Mutating a nanobody against a DUF2187 domain-containing protein

The target is a DUF2187 domain-containing protein from Bacillaceae.

Target sequence: MAKKNAKVGDLISFQRKDLLIEGEVVIVRDNSVIVKVSDEDKAKLDYETPRTVVKHSNYVIQPMVTA

Starting nanobody, numbered sequentially along the chain: QVQLVESGGGPVEAGGSLRLSCAASGRVDDNYHFAWFRQAPGKEREFLSVLSWYSGFTSIADSVKGRFTMSRDPAKITVYLQMNGLKPEDTAVYYCAAIRRPTLGGYYNEDFYDDWGQGTQVTVSS

Predicted complex (target, then binder):
């Protein structure tokens, strides 16, 4: 199955340090995305900023939320 | 809204295992997250684990990591909490909860969950 890369504004899920992390895509690169994660997830990951890089192979794109 | 029914609680000896079930009914779609919380007598409700229904990815609280695991059966629309190496300090009412429209990162916070089960008692004797 062809895997579709996320676009800016998409919500993605990935696993990091055995945690469910969700992030909003802010930049799409050739091999990865940069995502903004929540302040809570930033703290759990012990990151200094709420942005991190995720390879296209390591996330799933969450479906759009419907009312 | 979904309805959630926990089962599988009861008395168990220290070192033993239990598997809790949370059966969901209603319309469960790919935007749901399911969580387990527990509340011991006289304590605040404690986050234990969360599962994304779409991805199957989970988080487990550090306090129970290595002993508890969360899983699901999509055919039964059911999530599970496998509890191994049980200790008297695990004695609590265990709750299943669900949220459909997850706020980024908010799924650890009990206040964001819209749907809750009635709870199932786990009592671990020494």
């Amino acid at each position: 199955m062809a895997k579709k890369n996320a676009k800016v504004g998409d919500l993605i899920s990935f696993q990091r340090k055995d945690l469910l992390i969700e992030g909003e895509v802010v930049i799409v690169r050739d091999n990865s995305v940069i995502v903004k994660v929540s302040d809570e997830d930033k703290a759990k990951l012990d990151y200094e900023t709420p942005r991190t890089v995720v390879k296209h192979s390591n996330y799933v794109i969450q479906p759009m939320v419907t009312a | 809204q979904v309805q959630l029914v926990e089962s599988g609680g009861g008395p168990v000896e220290a070192g033993g295992s239990l598997r809790l079930s949370c059966a969901a009914s209603g319309r469960v779609d790919d935007n749901y997250h399911f969580a387990w919380f527990r509340q011991a007598p006289g304590k605040e409700r404690e986050f234990l684990s969360v599962l994304s229904w779409y991805s199957g990815f989970t988080s487990i609280a550090d306090s129970v990591k290595g002993r508890f695991t969360m899983s699901r059966d999509p055919a039964k629309i059911t999530v599970y909490l496998q509890m191994n190496g049980l200790k008297p300090e695990d004695t609590a009412v265990y709750y299943c909860a669900a949220i459909r429209r997850p706020t980024l990162g908010g799924y650890y916070n009990e206040d964001f969950y819209d749907d809750w089960g009635q709870g199932t008692q786990v009592t671990v004797s020494s």

All structures and mutational effects described here were predicted by computer, not measured.

1. The first mutant carried Tyr107→His in the nanobody's CDR3. The tyrosine lay against the target's Leu20 and hydrogen-bonded to that residue's backbone and to Asp41. The mutant ranked about level with the starting design, which was retained. Histidine only grazed Leu20 and Glu22, so the tyrosine's hydrogen bonds apparently counted for little at this stage.

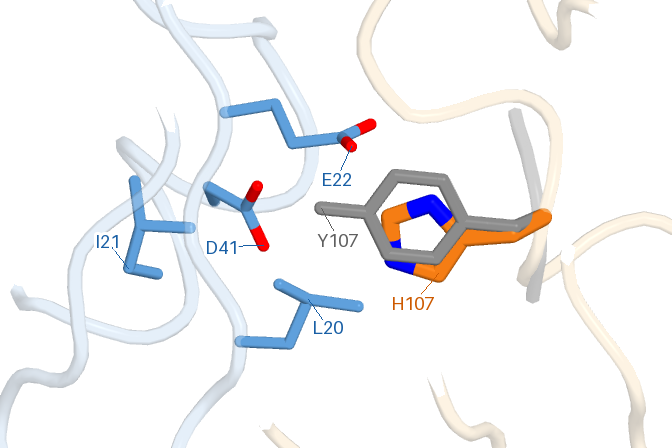
Tyr107→His near target Leu20, Glu22 and Asp41, with the old side chain in gray, the new one in orange and target residues in blue. Dashes in these pictures mark polar contacts in a single prediction; the discussion ignores those that don't recur across predictions.

2. Pro102→Ile replaced a CDR3 residue that just brushed the target's Glu22. The ranking was essentially unchanged, and the mutation was set aside. Isoleucine rested on target Val65, but the nanobody's Arg101 left that valine and its Tyr108 lost a hydrogen bond to Asp41. The gain and the losses may have cancelled.

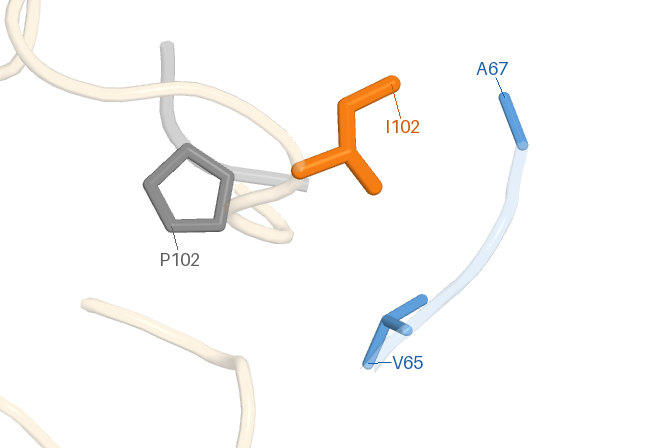
Pro102→Ile near target Val65 and Ala67, with the old binder laid onto the new pose.

3. In CDR2, Tyr54→Phe removed the hydroxyl from a ring that sat against the target's Val60 and Pro63. This was a predicted loss, so tyrosine stayed. The mutant could not be placed on the target with confidence. The hydroxyl seems to matter, although it had no evident hydrogen-bond partner on the target to explain why.

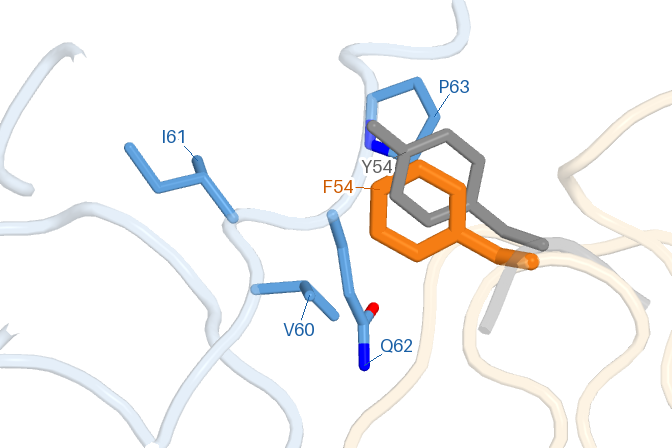
Tyr54→Phe near target Val60, Gln62 and Pro63.

4. Tyr108→Leu altered a CDR3 residue that leaned on Glu40 and Lys44 in a target helix and hydrogen-bonded to Asp41. The mutant ranked lower and was dropped. Its binding position was uncertain. A broad ring with a polar tip probably suits this charged surface better than a shorter, purely nonpolar side chain.

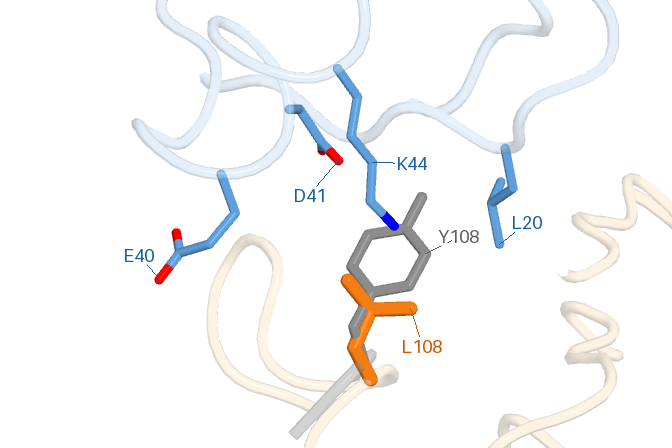
Tyr108→Leu near target Glu40, Asp41 and Lys44.

5. Gly105→Asp added a charged side chain where CDR3 passed lightly over the target's Ser38, Glu40 and Asp41. The mutation was expected to hurt and was not kept. No reliable pose emerged. A carboxylate could be repelled by the two acidic target residues, and the loop may also need glycine's flexibility.

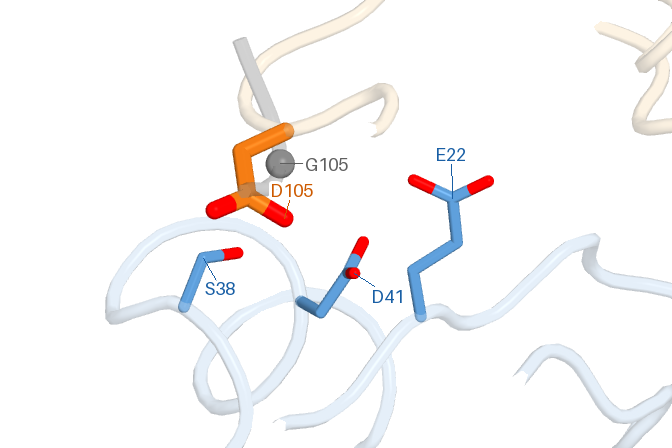
Gly105→Asp near target Glu22, Ser38 and Asp41, with the mutant laid onto the earlier design's pose.

6. Ser52→Asn lengthened a CDR2 side chain that touched the target's Leu20. The mutant was predicted to bind more tightly and became the best design so far. Asparagine kept the Leu20 contact and hydrogen-bonded to target Glu22 and Gln62. Nearby, the nanobody's Ser55 gained a hydrogen bond to Ser13, and both Ser55 and Phe57 settled against Val60, although Tyr108 lost its bond to Asp41. The amide, able to donate and accept hydrogen bonds, probably reached partners that serine could not and helped seat the loop.

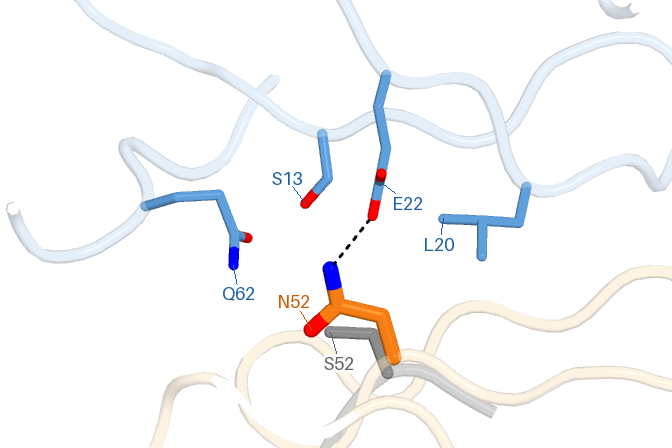
Ser52→Asn near target Ser13, Leu20, Glu22 and Gln62.

7. Asn52→Gly removed that side chain, which touched the target's Leu20, Glu22 and Gln62. The predicted loss was large, and asparagine was retained. The model found no convincing arrangement for the complex. Glycine offers neither serine's modest packing nor asparagine's additional hydrogen bonds, and it may have loosened CDR2 as well.

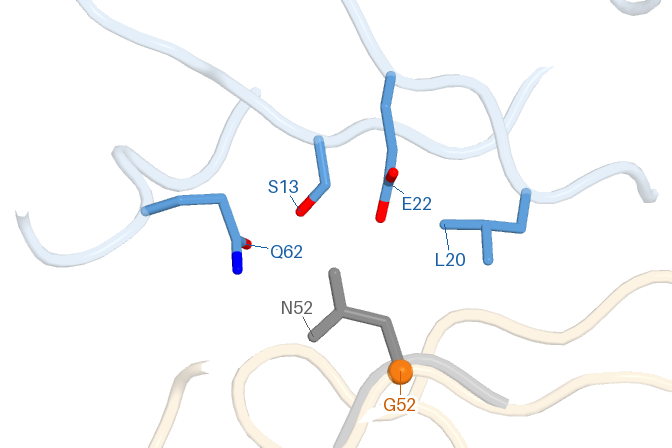
Asn52→Gly near target Leu20, Glu22 and Gln62, with the mutant superimposed on the earlier design's pose.

8. Asn31→Ser shortened a CDR1 residue that rested on the target's Val65. This mutant ranked higher, and the mutation was carried forward alongside Asn52. Serine made only glancing contact with Val65, and the nanobody's Arg101 lost its contact with the same residue. These changes do not explain the gain.

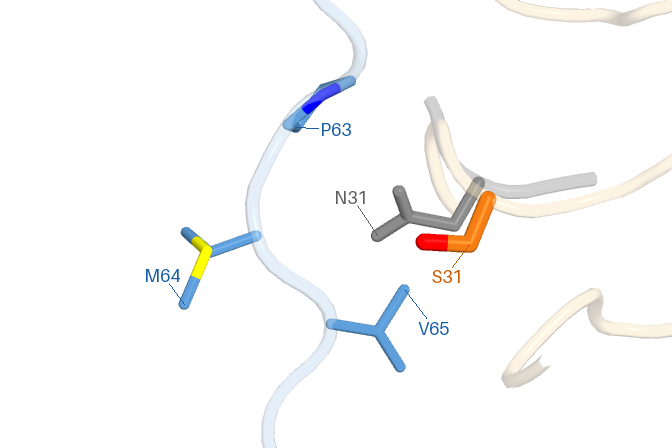
Asn31→Ser near target Pro63, Met64 and Val65.

9. Ser59→Glu changed a CDR2 residue that touched the target's Leu19 and hydrogen-bonded to the backbone of Leu20. The mutant was predicted to bind much more weakly and was discarded. Glutamate kept both interactions, pressed against Leu20 and formed a salt bridge with target Lys44, while the nanobody's Val50, Pro102 and Leu104 gained packing contacts. However, its Thr58 lost a backbone-to-backbone hydrogen bond with Leu20, and its Tyr107 lost the bond to Asp41. The longer side chain may have disturbed the fit along the target's strand, at a cost the salt bridge could not repay.

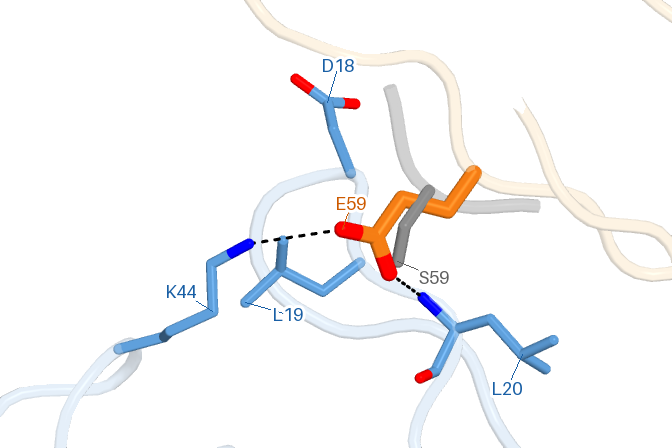
Ser59→Glu near target Leu19, Leu20 and Lys44.

10. In CDR1, Asp30→Thr replaced an acidic residue lying against the target's Pro63. The result was a predicted gain, and this mutant, which also carried Ser31 and Asn52, became the best design so far. Threonine stayed on Pro63, and the nanobody's Leu104 picked up a contact with target Leu11. A neutral side chain with a methyl group plausibly suits the proline ring better than a carboxylate, which prefers water.

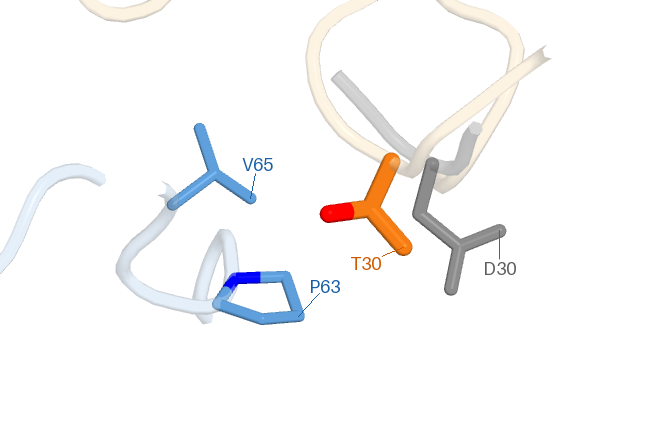
Asp30→Thr near target Pro63 and Val65.

11. Tyr54→Arg exchanged the CDR2 ring, which now covered the target's Val60, Gln62 and Pro63, for a flexible, positively charged chain. The mutant ranked far lower, so tyrosine again stayed. No binding mode could be assigned with confidence. Arginine probably matched this largely nonpolar patch poorly, and the earlier loss with phenylalanine suggests that both ring and hydroxyl contribute.

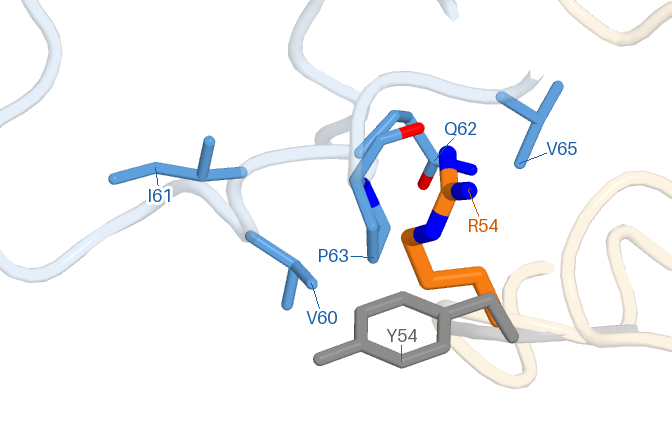
Tyr54→Arg near target Val60, Gln62 and Pro63, with the mutant laid onto the earlier design's pose.

12. Gly106→Ala added a methyl group to a CDR3 residue whose backbone hydrogen-bonded to the target's Glu40. The change was expected to hurt, and glycine was kept. Alanine made no consistent contact with the target, although the nanobody's Ser31 moved against Val65 and Tyr108 recovered its bond to Asp41. The loop may need a backbone conformation here that glycine adopts more easily.

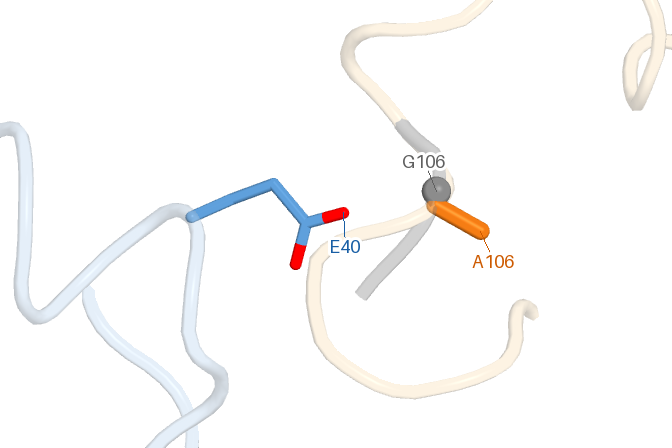
Gly106→Ala near target Glu40.

13. Ser55→Tyr enlarged a CDR2 residue that hydrogen-bonded to the target's Ser13 and touched Val60. A large predicted loss ruled the mutation out. The mutant had no well-defined position on the target. Tyrosine also carries a hydroxyl, but much farther from the backbone, and its ring was probably too bulky for the space that serine occupied.

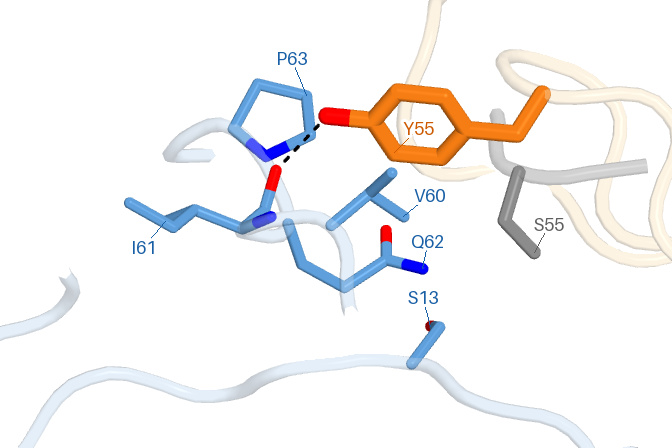
Ser55→Tyr near target Ser13, Val60 and Gln62.

14. Pro102→Met revisited the CDR3 proline, which by now lightly touched the target's Leu11 and Val65. The mutant ranked about the same as the best design so far, and proline remained. Methionine lay against Val65, as isoleucine had. The position evidently tolerated other nonpolar residues, but covering this valine seemed to bring no net benefit.

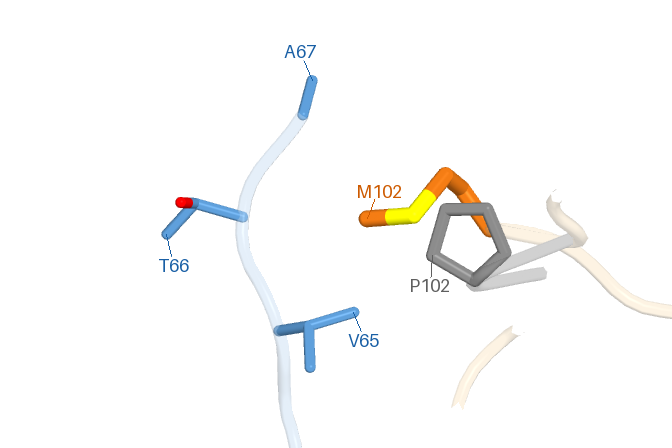
Pro102→Met near target Val65, Thr66 and Ala67.

15. Phe57→Asp replaced a CDR2 ring that spread across the target's Ser13, Phe14, Gln15, Leu20 and Val60. Predicted binding was much weaker, and the mutant was rejected. Aspartate kept only faint contact with Gln15 and Leu20. The nanobody's Ser31 gained packing on Val65, but Thr30 left Pro63, His33 no longer packed against Glu22, and Ser55 lost its bond to Ser13. The ring probably acts as a hydrophobic anchor that also positions its neighbors, a role that a short, charged side chain cannot fill.

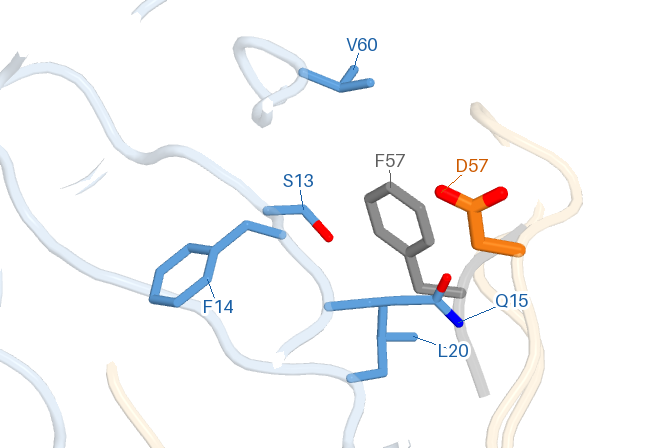
Phe57→Asp near target Ser13, Phe14, Gln15, Leu20 and Val60.

16. Leu104→Phe put an aromatic ring in place of a CDR3 leucine that sat on the target's Leu11, Glu22 and Gly23. The mutant ranked lower and was not adopted. Phenylalanine kept Glu22 and Gly23 and reached Glu24, Val37 and Ser38, but left Leu11, while the nanobody's Ser31 moved against Val65. The ring touched more of the target yet may have fitted less well, trading a hydrophobic partner for more polar surroundings.

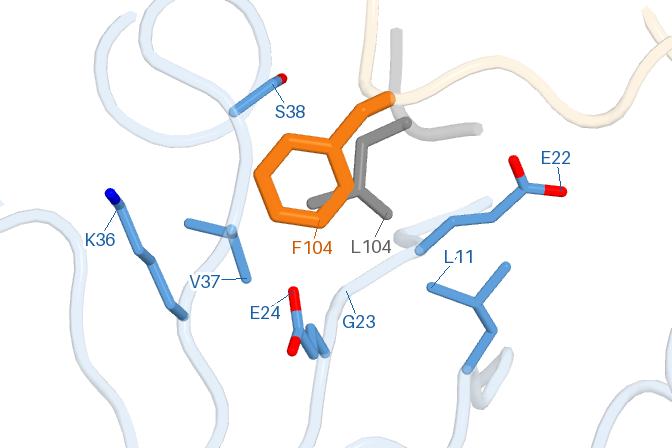
Leu104→Phe near target Leu11, Glu22, Gly23, Glu24, Val37 and Ser38.

17. Arg100→Tyr changed a CDR3 residue that hydrogen-bonded to the backbone of the target's Thr66. This was a predicted loss, so arginine stayed. Tyrosine lost the bond and only skimmed Val65. Arginine's long, flexible chain and hydrogen-donating tip were probably better able to reach the backbone near the target's C-terminus.

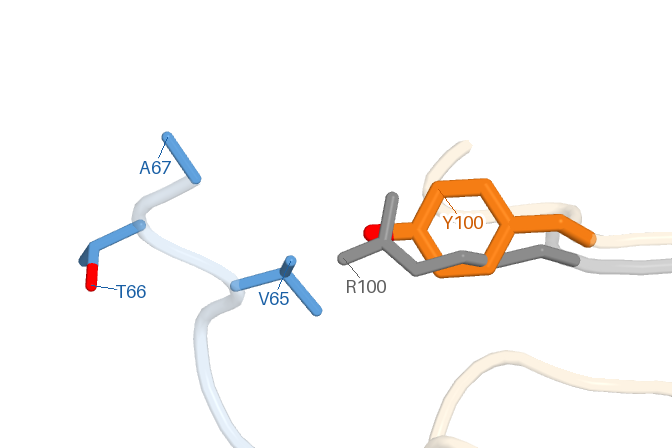
Arg100→Tyr near target Val65, Thr66 and Ala67.

18. Leu104→Glu placed a negative charge at the CDR3 position that contacted the target's Leu11, Glu22 and Gly23. The mutant ranked far lower, and leucine was retained. The complex could not be modelled with confidence. Glutamate would give up hydrophobic packing and approach the acidic Glu22 and Glu24. Together with the phenylalanine result, this suggests that the site prefers a nonpolar side chain of moderate size.

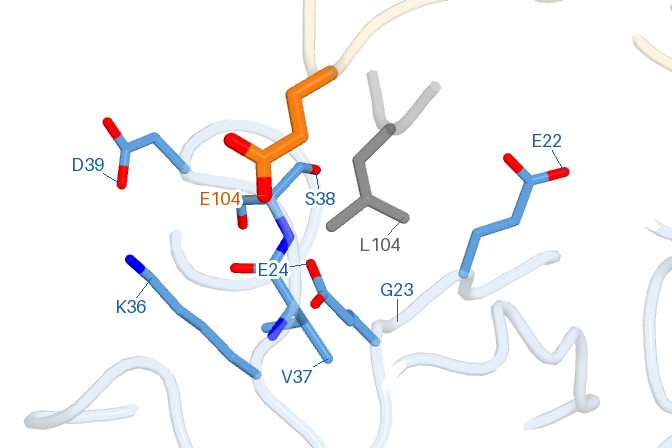
Leu104→Glu near target Glu22, Gly23 and Glu24, with the mutant superimposed on the earlier design's pose.

The best design overall was mutant 10, carrying Asp30→Thr + Asn31→Ser + Ser52→Asn. It ranked far higher than the starting nanobody, and its interface was predicted with moderate confidence.

Final sequence: QVQLVESGGGPVEAGGSLRLSCAASGRVDTSYHFAWFRQAPGKEREFLSVLNWYSGFTSIADSVKGRFTMSRDPAKITVYLQMNGLKPEDTAVYYCAAIRRPTLGGYYNEDFYDDWGQGTQVTVSS

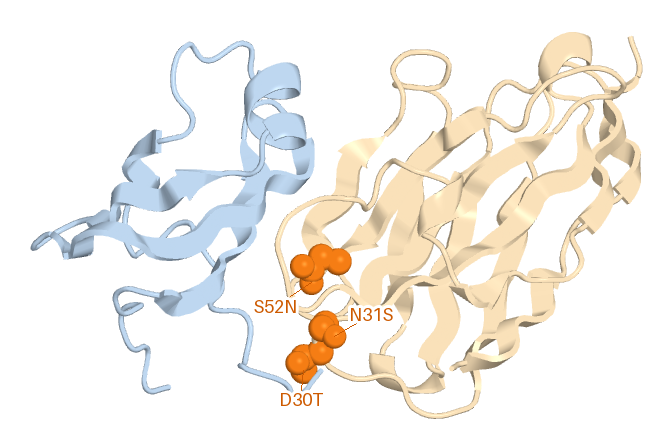
The whole final complex, with the target in pale blue, the nanobody in pale orange and the side chains that differ from the start as orange spheres.

For this target, the predictions favor a binder built around a closely fitted CDR2. They favor Phe57 on the patch around target Phe14, Leu20 and Val60, and Tyr54, with its hydroxyl, over Val60, Gln62 and Pro63. Compact polar residues complete the loop: Asn52 bonds to Glu22 and Gln62, Ser55 to Ser13, and Ser59 to the Leu20 backbone, beside the backbone pairing made by Thr58.

In CDR1, the predictions prefer neutral threonine at position 30, against target Pro63, and serine over asparagine at 31. In CDR3, they favor Arg100 reaching the Thr66 backbone, a medium-sized hydrophobic residue at 104, glycines at 105 and 106, and Tyr108 against the charged helix. Position 102 appears tolerant of nonpolar replacements, and 107 accepted histidine in the starting design.

The predictions argue against acidic residues at binder positions 57, 59, 104 and 105, arginine at 54, a bulky ring at 55 and removal of the side chain at 52. They favor preserving the existing fit over simply adding contacts, since both a new salt bridge and a wider footprint appeared in mutants that ranked lower.